# A nanobody against a Hymenobacter chemoreceptor zinc-binding domain-containing protein

An arginine projects from a helix of this target, offering a positive charge, hydrogen-bond donors and a flat face for packing. The starting nanobody meets it with aspartate and tyrosine side chains.

Target sequence: MSDDLKQEFDAARIKHMLFKSKLRSALFGSQTAEGPIRDPQQCAFGHWLTQRVLPDFGHLSESRELDRLHTQIHREASRLLDMHHAGQQDAAIAELTEINRLADQITRLLRTMEDSVRSGR

Starting nanobody: QVQLVESGGGLVQSGDSLRLSCTASGRINEDIYMGWYRQAPGKRRELVADILGEDFINYADSVKGRFTISRDNTKDTVYLQMNSLKPEDTAVYYCNAYEADKNKDYWGKGTQVTVSS

Predicted complex (target, then binder):
Amino acid sequence: MSDDLKQEFDAARIKHMLFKSKLRSALFGSQTAEGPIRDPQQCAFGHWLTQRVLPDFGHLSESRELDRLHTQIHREASRLLDMHHAGQQDAAIAELTEINRLADQITRLLRTMEDSVRSGR
Amino acid sequence: QVQLVESGGGLVQSGDSLRLSCTASGRINEDIYMGWYRQAPGKRRELVADILGEDFINYADSVKGRFTISRDNTKDTVYLQMNSLKPEDTAVYYCNAYEADKNKDYWGKGTQVTVSS
């Protein structure tokens, strides 16, 4: 396996972890740009999915599921931001549990997908 | 099962600097964010800065360019260097450890920072 491939998946994991941090920051009242949180097409991880994963690994079921989960996590994050702006700040923070569940699924899928790509599947 | 102890707060004048430190005890894993939040009287607690590992850092817009978060090599201690302090930075500053996979926070008791004009 090449170091380039491992580094690519490590970078994707980190982009995803930073998404979680930005959402949490916004729900705690910090003035963080909301576009990359709400819109999967403004997200660095989303750019990677569109430009690399789907074109090059779209034959893997992991790739399609990853795209679905990524869209879903942005939809849920957008809902939490809407709750926050409507004055439901404590409720929005409590619902980070669902974001974290989706994020865990994405992380596990990245690991499985990296293994599949490494084996030539 | 993380206990957090802050130090370094105090009374300073506008334009001064302070350095906060926070030491964690108990089980710390590499996937825990550590950071600083602040709460002024009558306001909600807000994020100031957090860090994952040593390199993945997030700041509130209001402190970018003035505050710097860092973490020591053992990852047990996190620092907040606060430069060019303003009266609006006056708050109790809380150290936080955040387990994102469990949506679980651990909080220190806080250290007061007061910036006079």

Every structure and binding outcome here comes from computation rather than experiment. Numbering is sequential along each chain, making the target's arginine Arg24. Mutations always refer to the nanobody, and each mutant is built from and compared with the incumbent, the best design so far.

## 1. p.Asp50Asn

Asp50, in CDR2, hydrogen-bonds to target Ser21. The mutation is predicted to weaken binding. No reliable pose emerges, but a carboxylate may suit serine better than a neutral amide does.

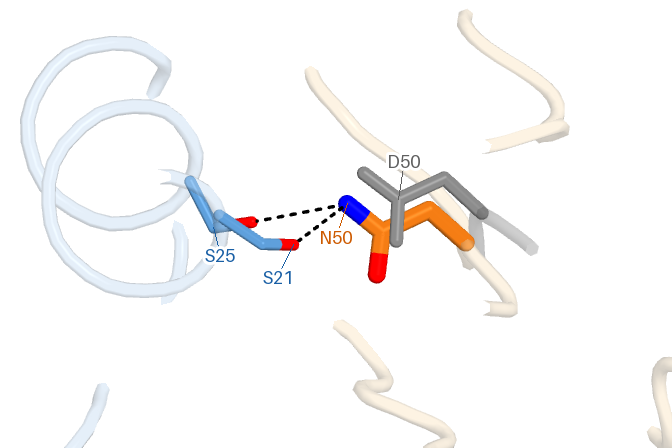
Mutation p.Asp50Asn, with the old side chain gray, the new one orange, and target Ser21 and Ser25 blue. Each close-up shows one of several predicted models, with close polar atoms joined by dashes; the text follows the consensus of the predictions, so the two can differ.

## 2. p.Phe56Asp/p.Asn103Ser

Phe56 in CDR2 rests on target Ile14 and Leu18, while Asn103 in CDR3 touches target Leu96 and hydrogen-bonds to the Ile93 backbone. Computed binding goes down. The pose is uncertain; charge beside a hydrophobic patch is one possible cost.

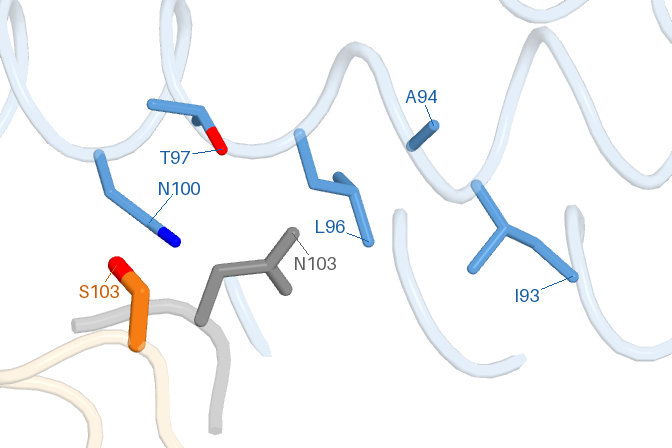
Mutation p.Asn103Ser, overlaid on the earlier pose near target Ile93 and Leu96.

## 3. p.Phe56Trp/p.Asn58Trp

Phe56 covers that hydrophobic patch, and nearby Asn58 hydrogen-bonds to target Lys22. This mutant is a poorer predicted binder. It cannot be placed confidently, perhaps because the bulky indoles crowd the helix.

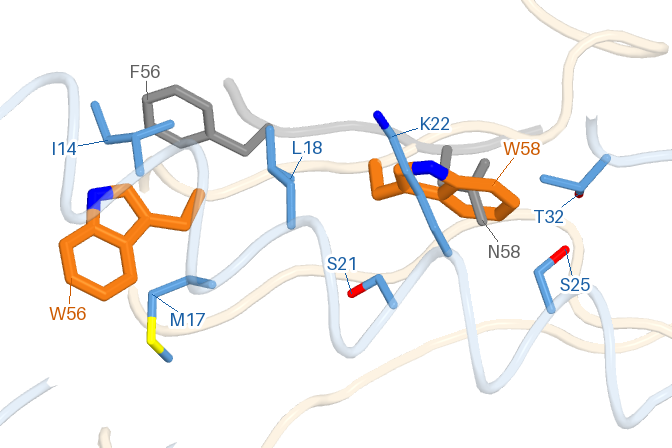
Mutations p.Phe56Trp/p.Asn58Trp with target Ile14, Leu18 and Lys22.

## 4. p.Tyr98Trp/p.Asn103Asp

In CDR3, Tyr98 lies against target Arg24, and Asn103 meets target Ile93 and Leu96. Computed binding is essentially unchanged, so the incumbent stays. Trp98 preserves the arginine packing, while Asp103 hydrogen-bonds to target Thr97 instead.

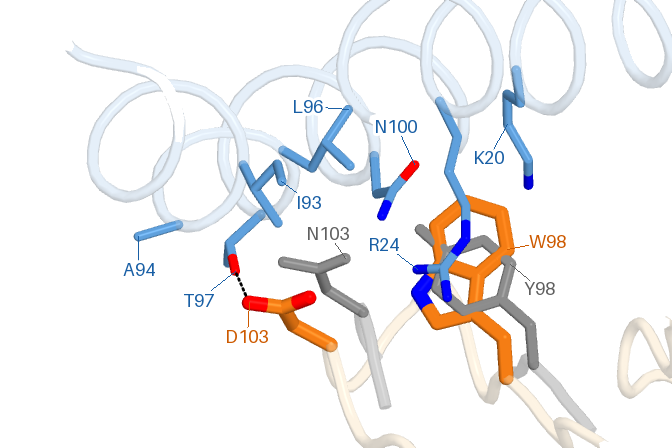
Mutations p.Tyr98Trp/p.Asn103Asp with target Arg24, Ile93 and Thr97.

## 5. p.Tyr33Val/p.Asn103Asp

Tyr33, in CDR1, touches target Ser21 and hydrogen-bonds to the Met17 backbone; Asn103 bonds to target Ile93. The pair is expected to reduce affinity. No dependable pose results, though valine lacks tyrosine's reach and hydroxyl, which may contribute.

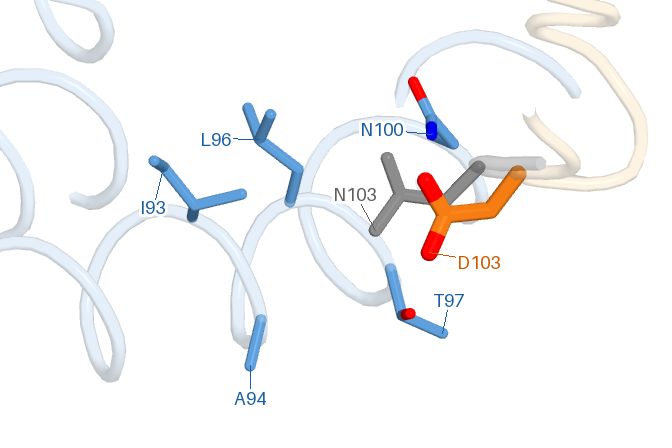
Mutation p.Asn103Asp, overlaid on the earlier pose near target Ile93 and Leu96.

## 6. p.Phe56Arg/p.Asn103Gly

Phe56 contacts target Ile14 and Leu18, and Asn103 target Ile93 and Leu96. Predicted binding weakens, leaving the placement unresolved. Arginine may fit the nonpolar patch poorly, or glycine may loosen CDR3.

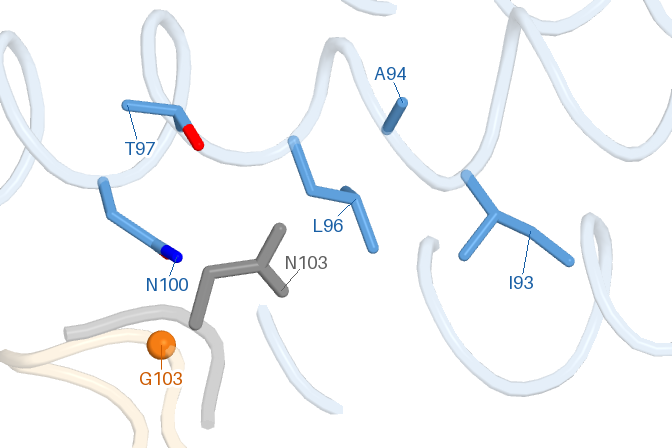
Mutation p.Asn103Gly, overlaid on the earlier pose near target Ile93 and Leu96.

## 7. p.Asn103Asp

Asn103, partner of the target's Ile93 backbone, now changes alone. Computed binding drops, with no trustworthy pose. A plausible reason is that aspartate's side chain cannot donate a hydrogen bond. By comparison, Trp98 appears to offset this cost in mutant 4.

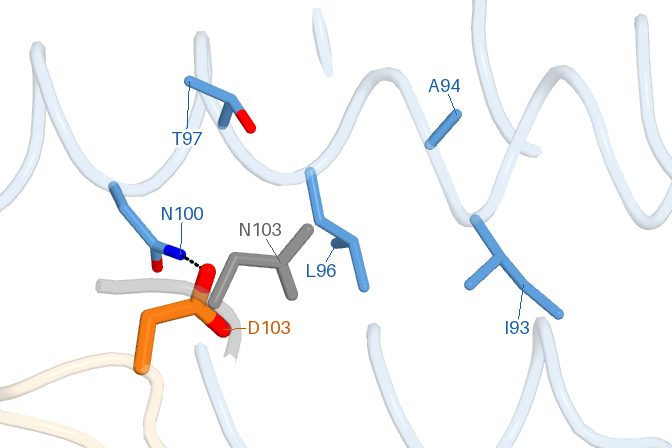
Mutation p.Asn103Asp with target Ile93, Leu96 and Thr97.

## 8. p.Asn58Asp/p.Asp105Thr

Asn58 bonds to target Lys22, and Asp105 in CDR3 forms a salt bridge with target Arg24. The result is a poorer predicted binder. Its contacts are uncertain, but threonine cannot pair charges with arginine, a likely penalty.

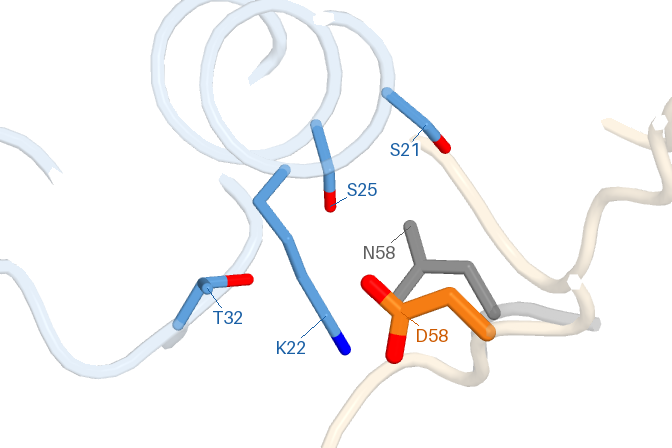
Mutation p.Asn58Asp, overlaid on the earlier pose near target Lys22 and Thr32.

## 9. p.Tyr98Trp/p.Asp101Asn

Tyr98 leans on target Arg24, while Asp101 in CDR3 grazes target Asp104. Computed binding rises sharply, and this mutant replaces the starting design as incumbent.

Trp98 still meets the arginine, and Asn101 only brushes target Lys20, Asn100 and Asp104. A broader ring may pack better, and the amide may relieve repulsion between acids, but neither mutation is tested alone.

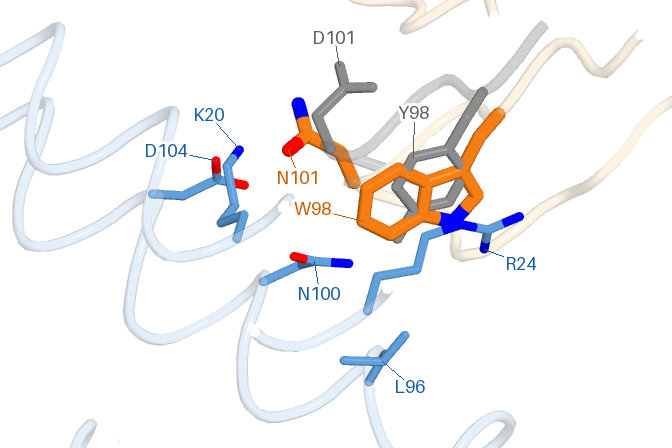
Mutations p.Tyr98Trp/p.Asp101Asn with target Lys20, Arg24 and Asp104.

## 10. p.Leu52Phe/p.Phe56Asp

In CDR2, Leu52 touches target Met17, and Phe56 now covers target Ile14 and Met17. The pair is predicted to weaken binding greatly.

Phe52 reaches target Met17 and Leu18, Asp56 forms a salt bridge with target Lys22, and nanobody Trp107 loses target Phe28. The new bridge apparently cannot repay the lost hydrophobic packing.

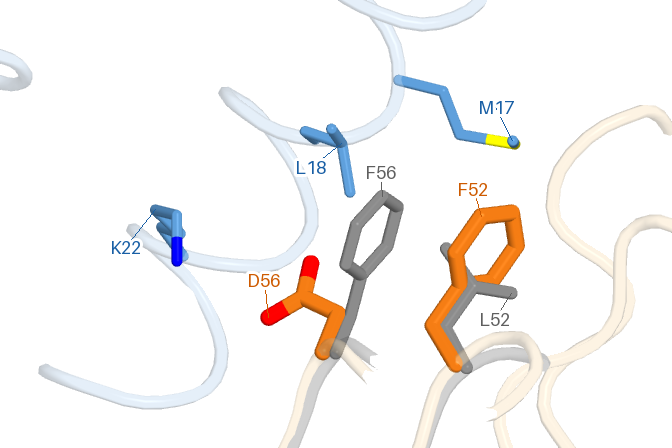
Mutations p.Leu52Phe/p.Phe56Asp near target Met17, Leu18 and Lys22, with the old binder overlaid on the new pose.

## 11. p.Phe56Leu/p.Trp98Phe

Phe56 sits against target Ile14 and Met17, and Trp98 against target Arg24. Expected affinity falls. Both replacements keep those partners and Leu56 adds target Leu18, but Asn103 loses its bonds to the target's Ile93 and Ala94 backbone. The smaller side chains may also bury less surface.

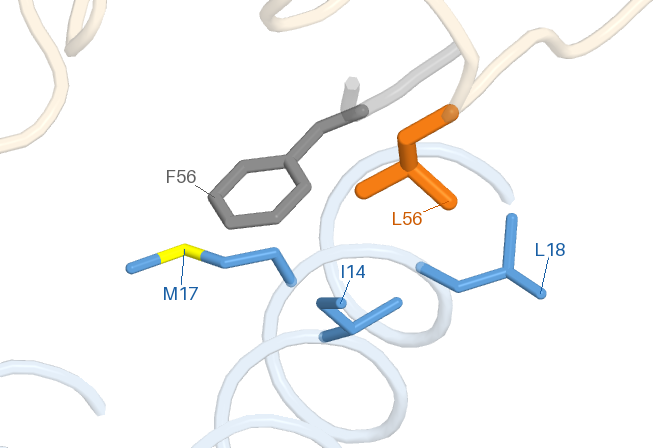
Mutation p.Phe56Leu with target Ile14, Met17 and Leu18.

## 12. p.Leu52Phe/p.Ala100Ile

Leu52 contacts target Met17, and the backbone of Ala100, in CDR3, bonds to target Asn100. These mutations are predicted to strengthen binding, and both are carried forward.

Both new residues pack against target Met17; Ile100 also meets target Lys20 through packing and a backbone hydrogen bond. Other bonds rearrange: nanobody Asn96 gains target Arg24, while Asp50 loses target Ser21. Fuller hydrophobic coverage of the helix probably helps.

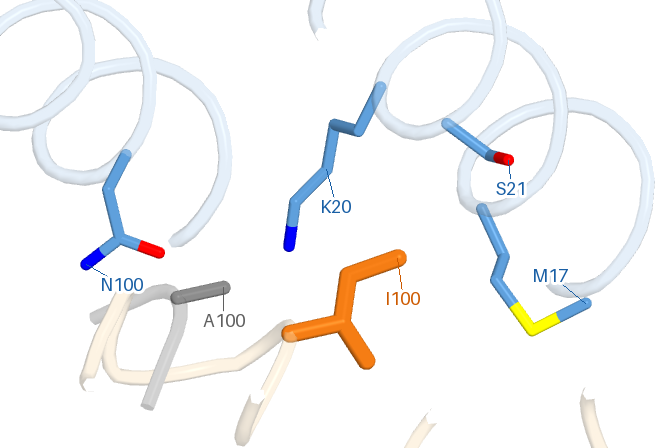
Mutation p.Ala100Ile with target Met17, Lys20 and Asn100.

## 13. p.Asn103Asp

In this incumbent, Asn103 rests against target Leu96 and Asn100. Computed binding goes down steeply. Asp103 hydrogen-bonds to target Asn100 but leaves Leu96, and nanobody Phe56 loses target Met17. The cost of partly burying a charge could explain both this result and mutant 7.

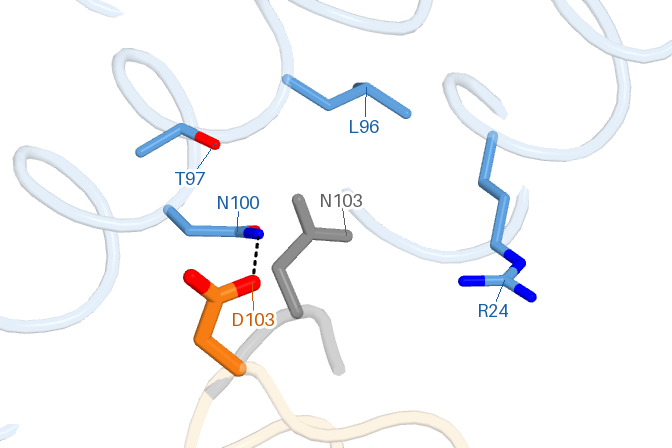
Mutation p.Asn103Asp with target Leu96 and Asn100.

## 14. p.Asp31Phe

Asp31, in CDR1, has no persistent contact with the target. The mutant is a better predicted binder and becomes the incumbent.

Phe31 makes no lasting contact either, but the pose shifts. Framework Leu47 gains packing against target Phe28 and Ser30, and Asp50 bonds to target Ser25, while nanobody Tyr33 and Phe56 lose some contacts. The effect seems indirect, and the contacts do not reveal its cause.

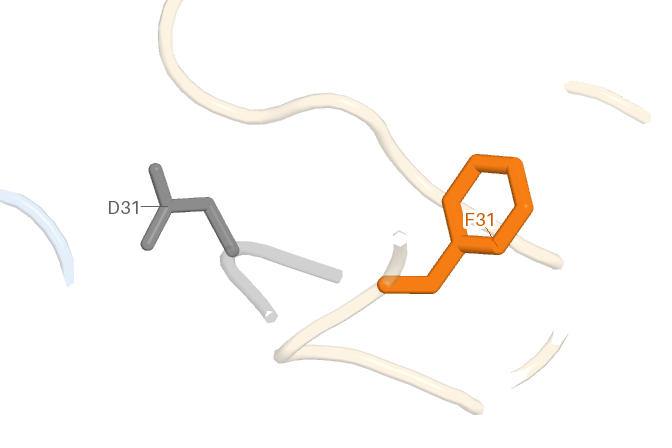
Mutation p.Asp31Phe, with the old binder overlaid on the new pose and no target residue near enough to draw.

## 15. p.Ile100Val

Ile100 nestles against target Met17 and Lys20. Predicted binding holds about level, and the incumbent keeps isoleucine. Valine retains both partners and the backbone hydrogen bond, suggesting that the extra carbon matters little.

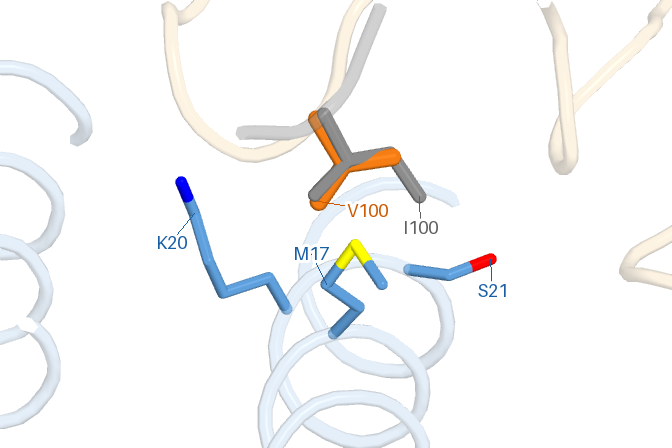
Mutation p.Ile100Val with target Met17, Lys20 and Ser21.

## 16. p.Phe52Tyr/p.Ile100Phe

Phe52 now spans target Ile14, Met17, Leu18 and Ser21, while Ile100 touches target Met17 and Lys20. The pair is expected to reduce affinity severely. No convincing pose forms; a buried hydroxyl or an oversized ring could be responsible.

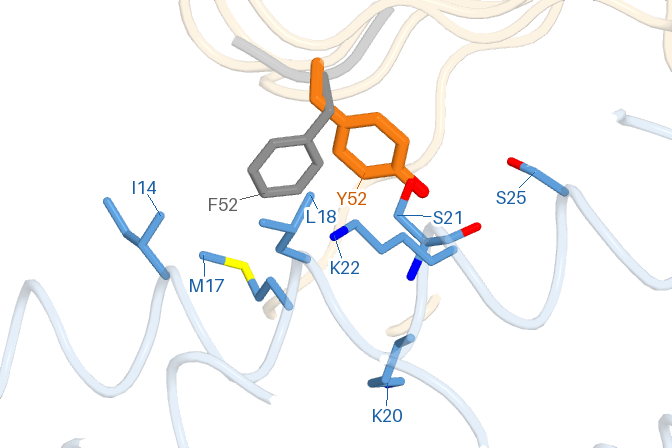
Mutation p.Phe52Tyr, overlaid on the earlier pose near target Ile14, Met17, Leu18 and Ser21.

## 17. p.Asp50Phe/p.Asp105Asn

Asp50 hydrogen-bonds to target Ser25, and Asp105 pairs with target Arg24. This is a far poorer predicted binder, with no settled placement. Removing both carboxylates probably strips those target residues of suitable partners.

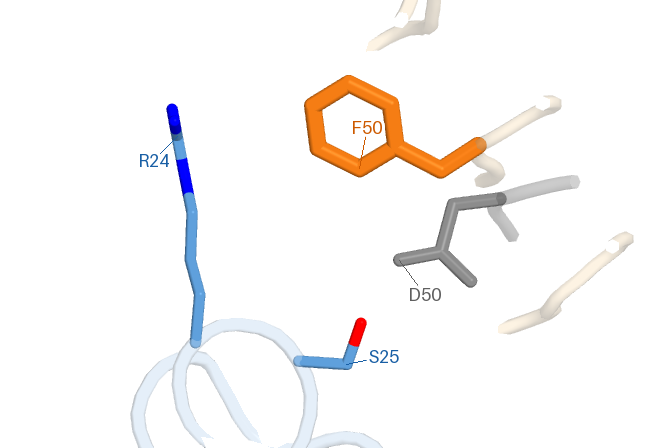
Mutation p.Asp50Phe with target Arg24 and Ser25.

## 18. p.Asn101Gly

Asn101 now lies against target Met17. Computed binding falls markedly. Gly101 only skims target Met17 and Thr107, and nanobody Leu47, Asn58 and Asn96 lose contacts with target Ser30, Thr32 and Arg24, respectively. A more flexible CDR3 may unsettle the wider interface.

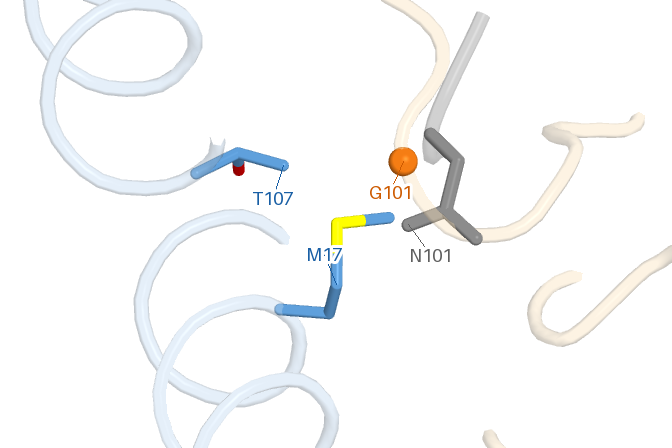
Mutation p.Asn101Gly with target Met17 and Thr107.

## What this target wants from a binder

The best design is mutant 14, a far better predicted binder than the start, with a confidently modelled interface. It carries p.Asp31Phe/p.Leu52Phe/p.Tyr98Trp/p.Ala100Ile/p.Asp101Asn.

Final nanobody: QVQLVESGGGLVQSGDSLRLSCTASGRINEFIYMGWYRQAPGKRRELVADIFGEDFINYADSVKGRFTISRDNTKDTVYLQMNSLKPEDTAVYYCNAWEINKNKDYWGKGTQVTVSS

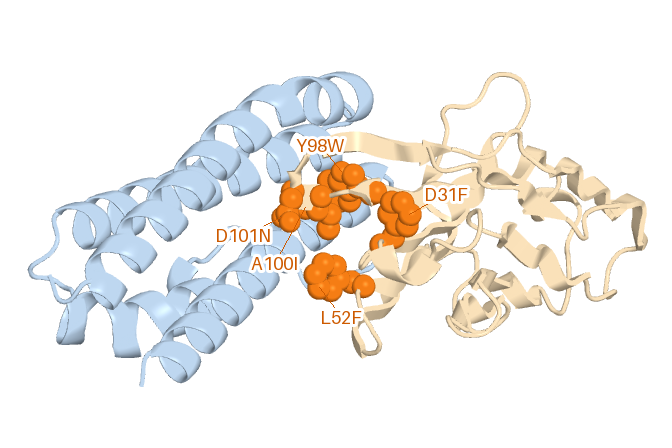
The final complex, with the target pale blue, the nanobody pale orange and the mutated side chains as orange spheres.

The predictions favor surrounding target Arg24 with a broad aromatic (Trp98), an acid (Asp105) and hydrogen-bond partners (Tyr37, Asn96). Over target Ile14, Met17 and Leu18, they favor phenylalanines at nanobody positions 52 and 56, with isoleucine or valine at 100.

They also favor aspartate at nanobody position 50, facing the target's serines, and neutral asparagines at 101 and 103. Phe31 seems to help indirectly. In the framework, Leu47 covers target Phe28 and Arg44 pairs with target Asp90, though neither position is varied.

The changes to avoid are charge at nanobody position 56, aspartate at 103, glycine at 101, enlarging 52 and 100 together beyond their final sizes, and removing the acids at 50 and 105. The advice for 52, 56 and 105 rests entirely on paired mutations and is less certain.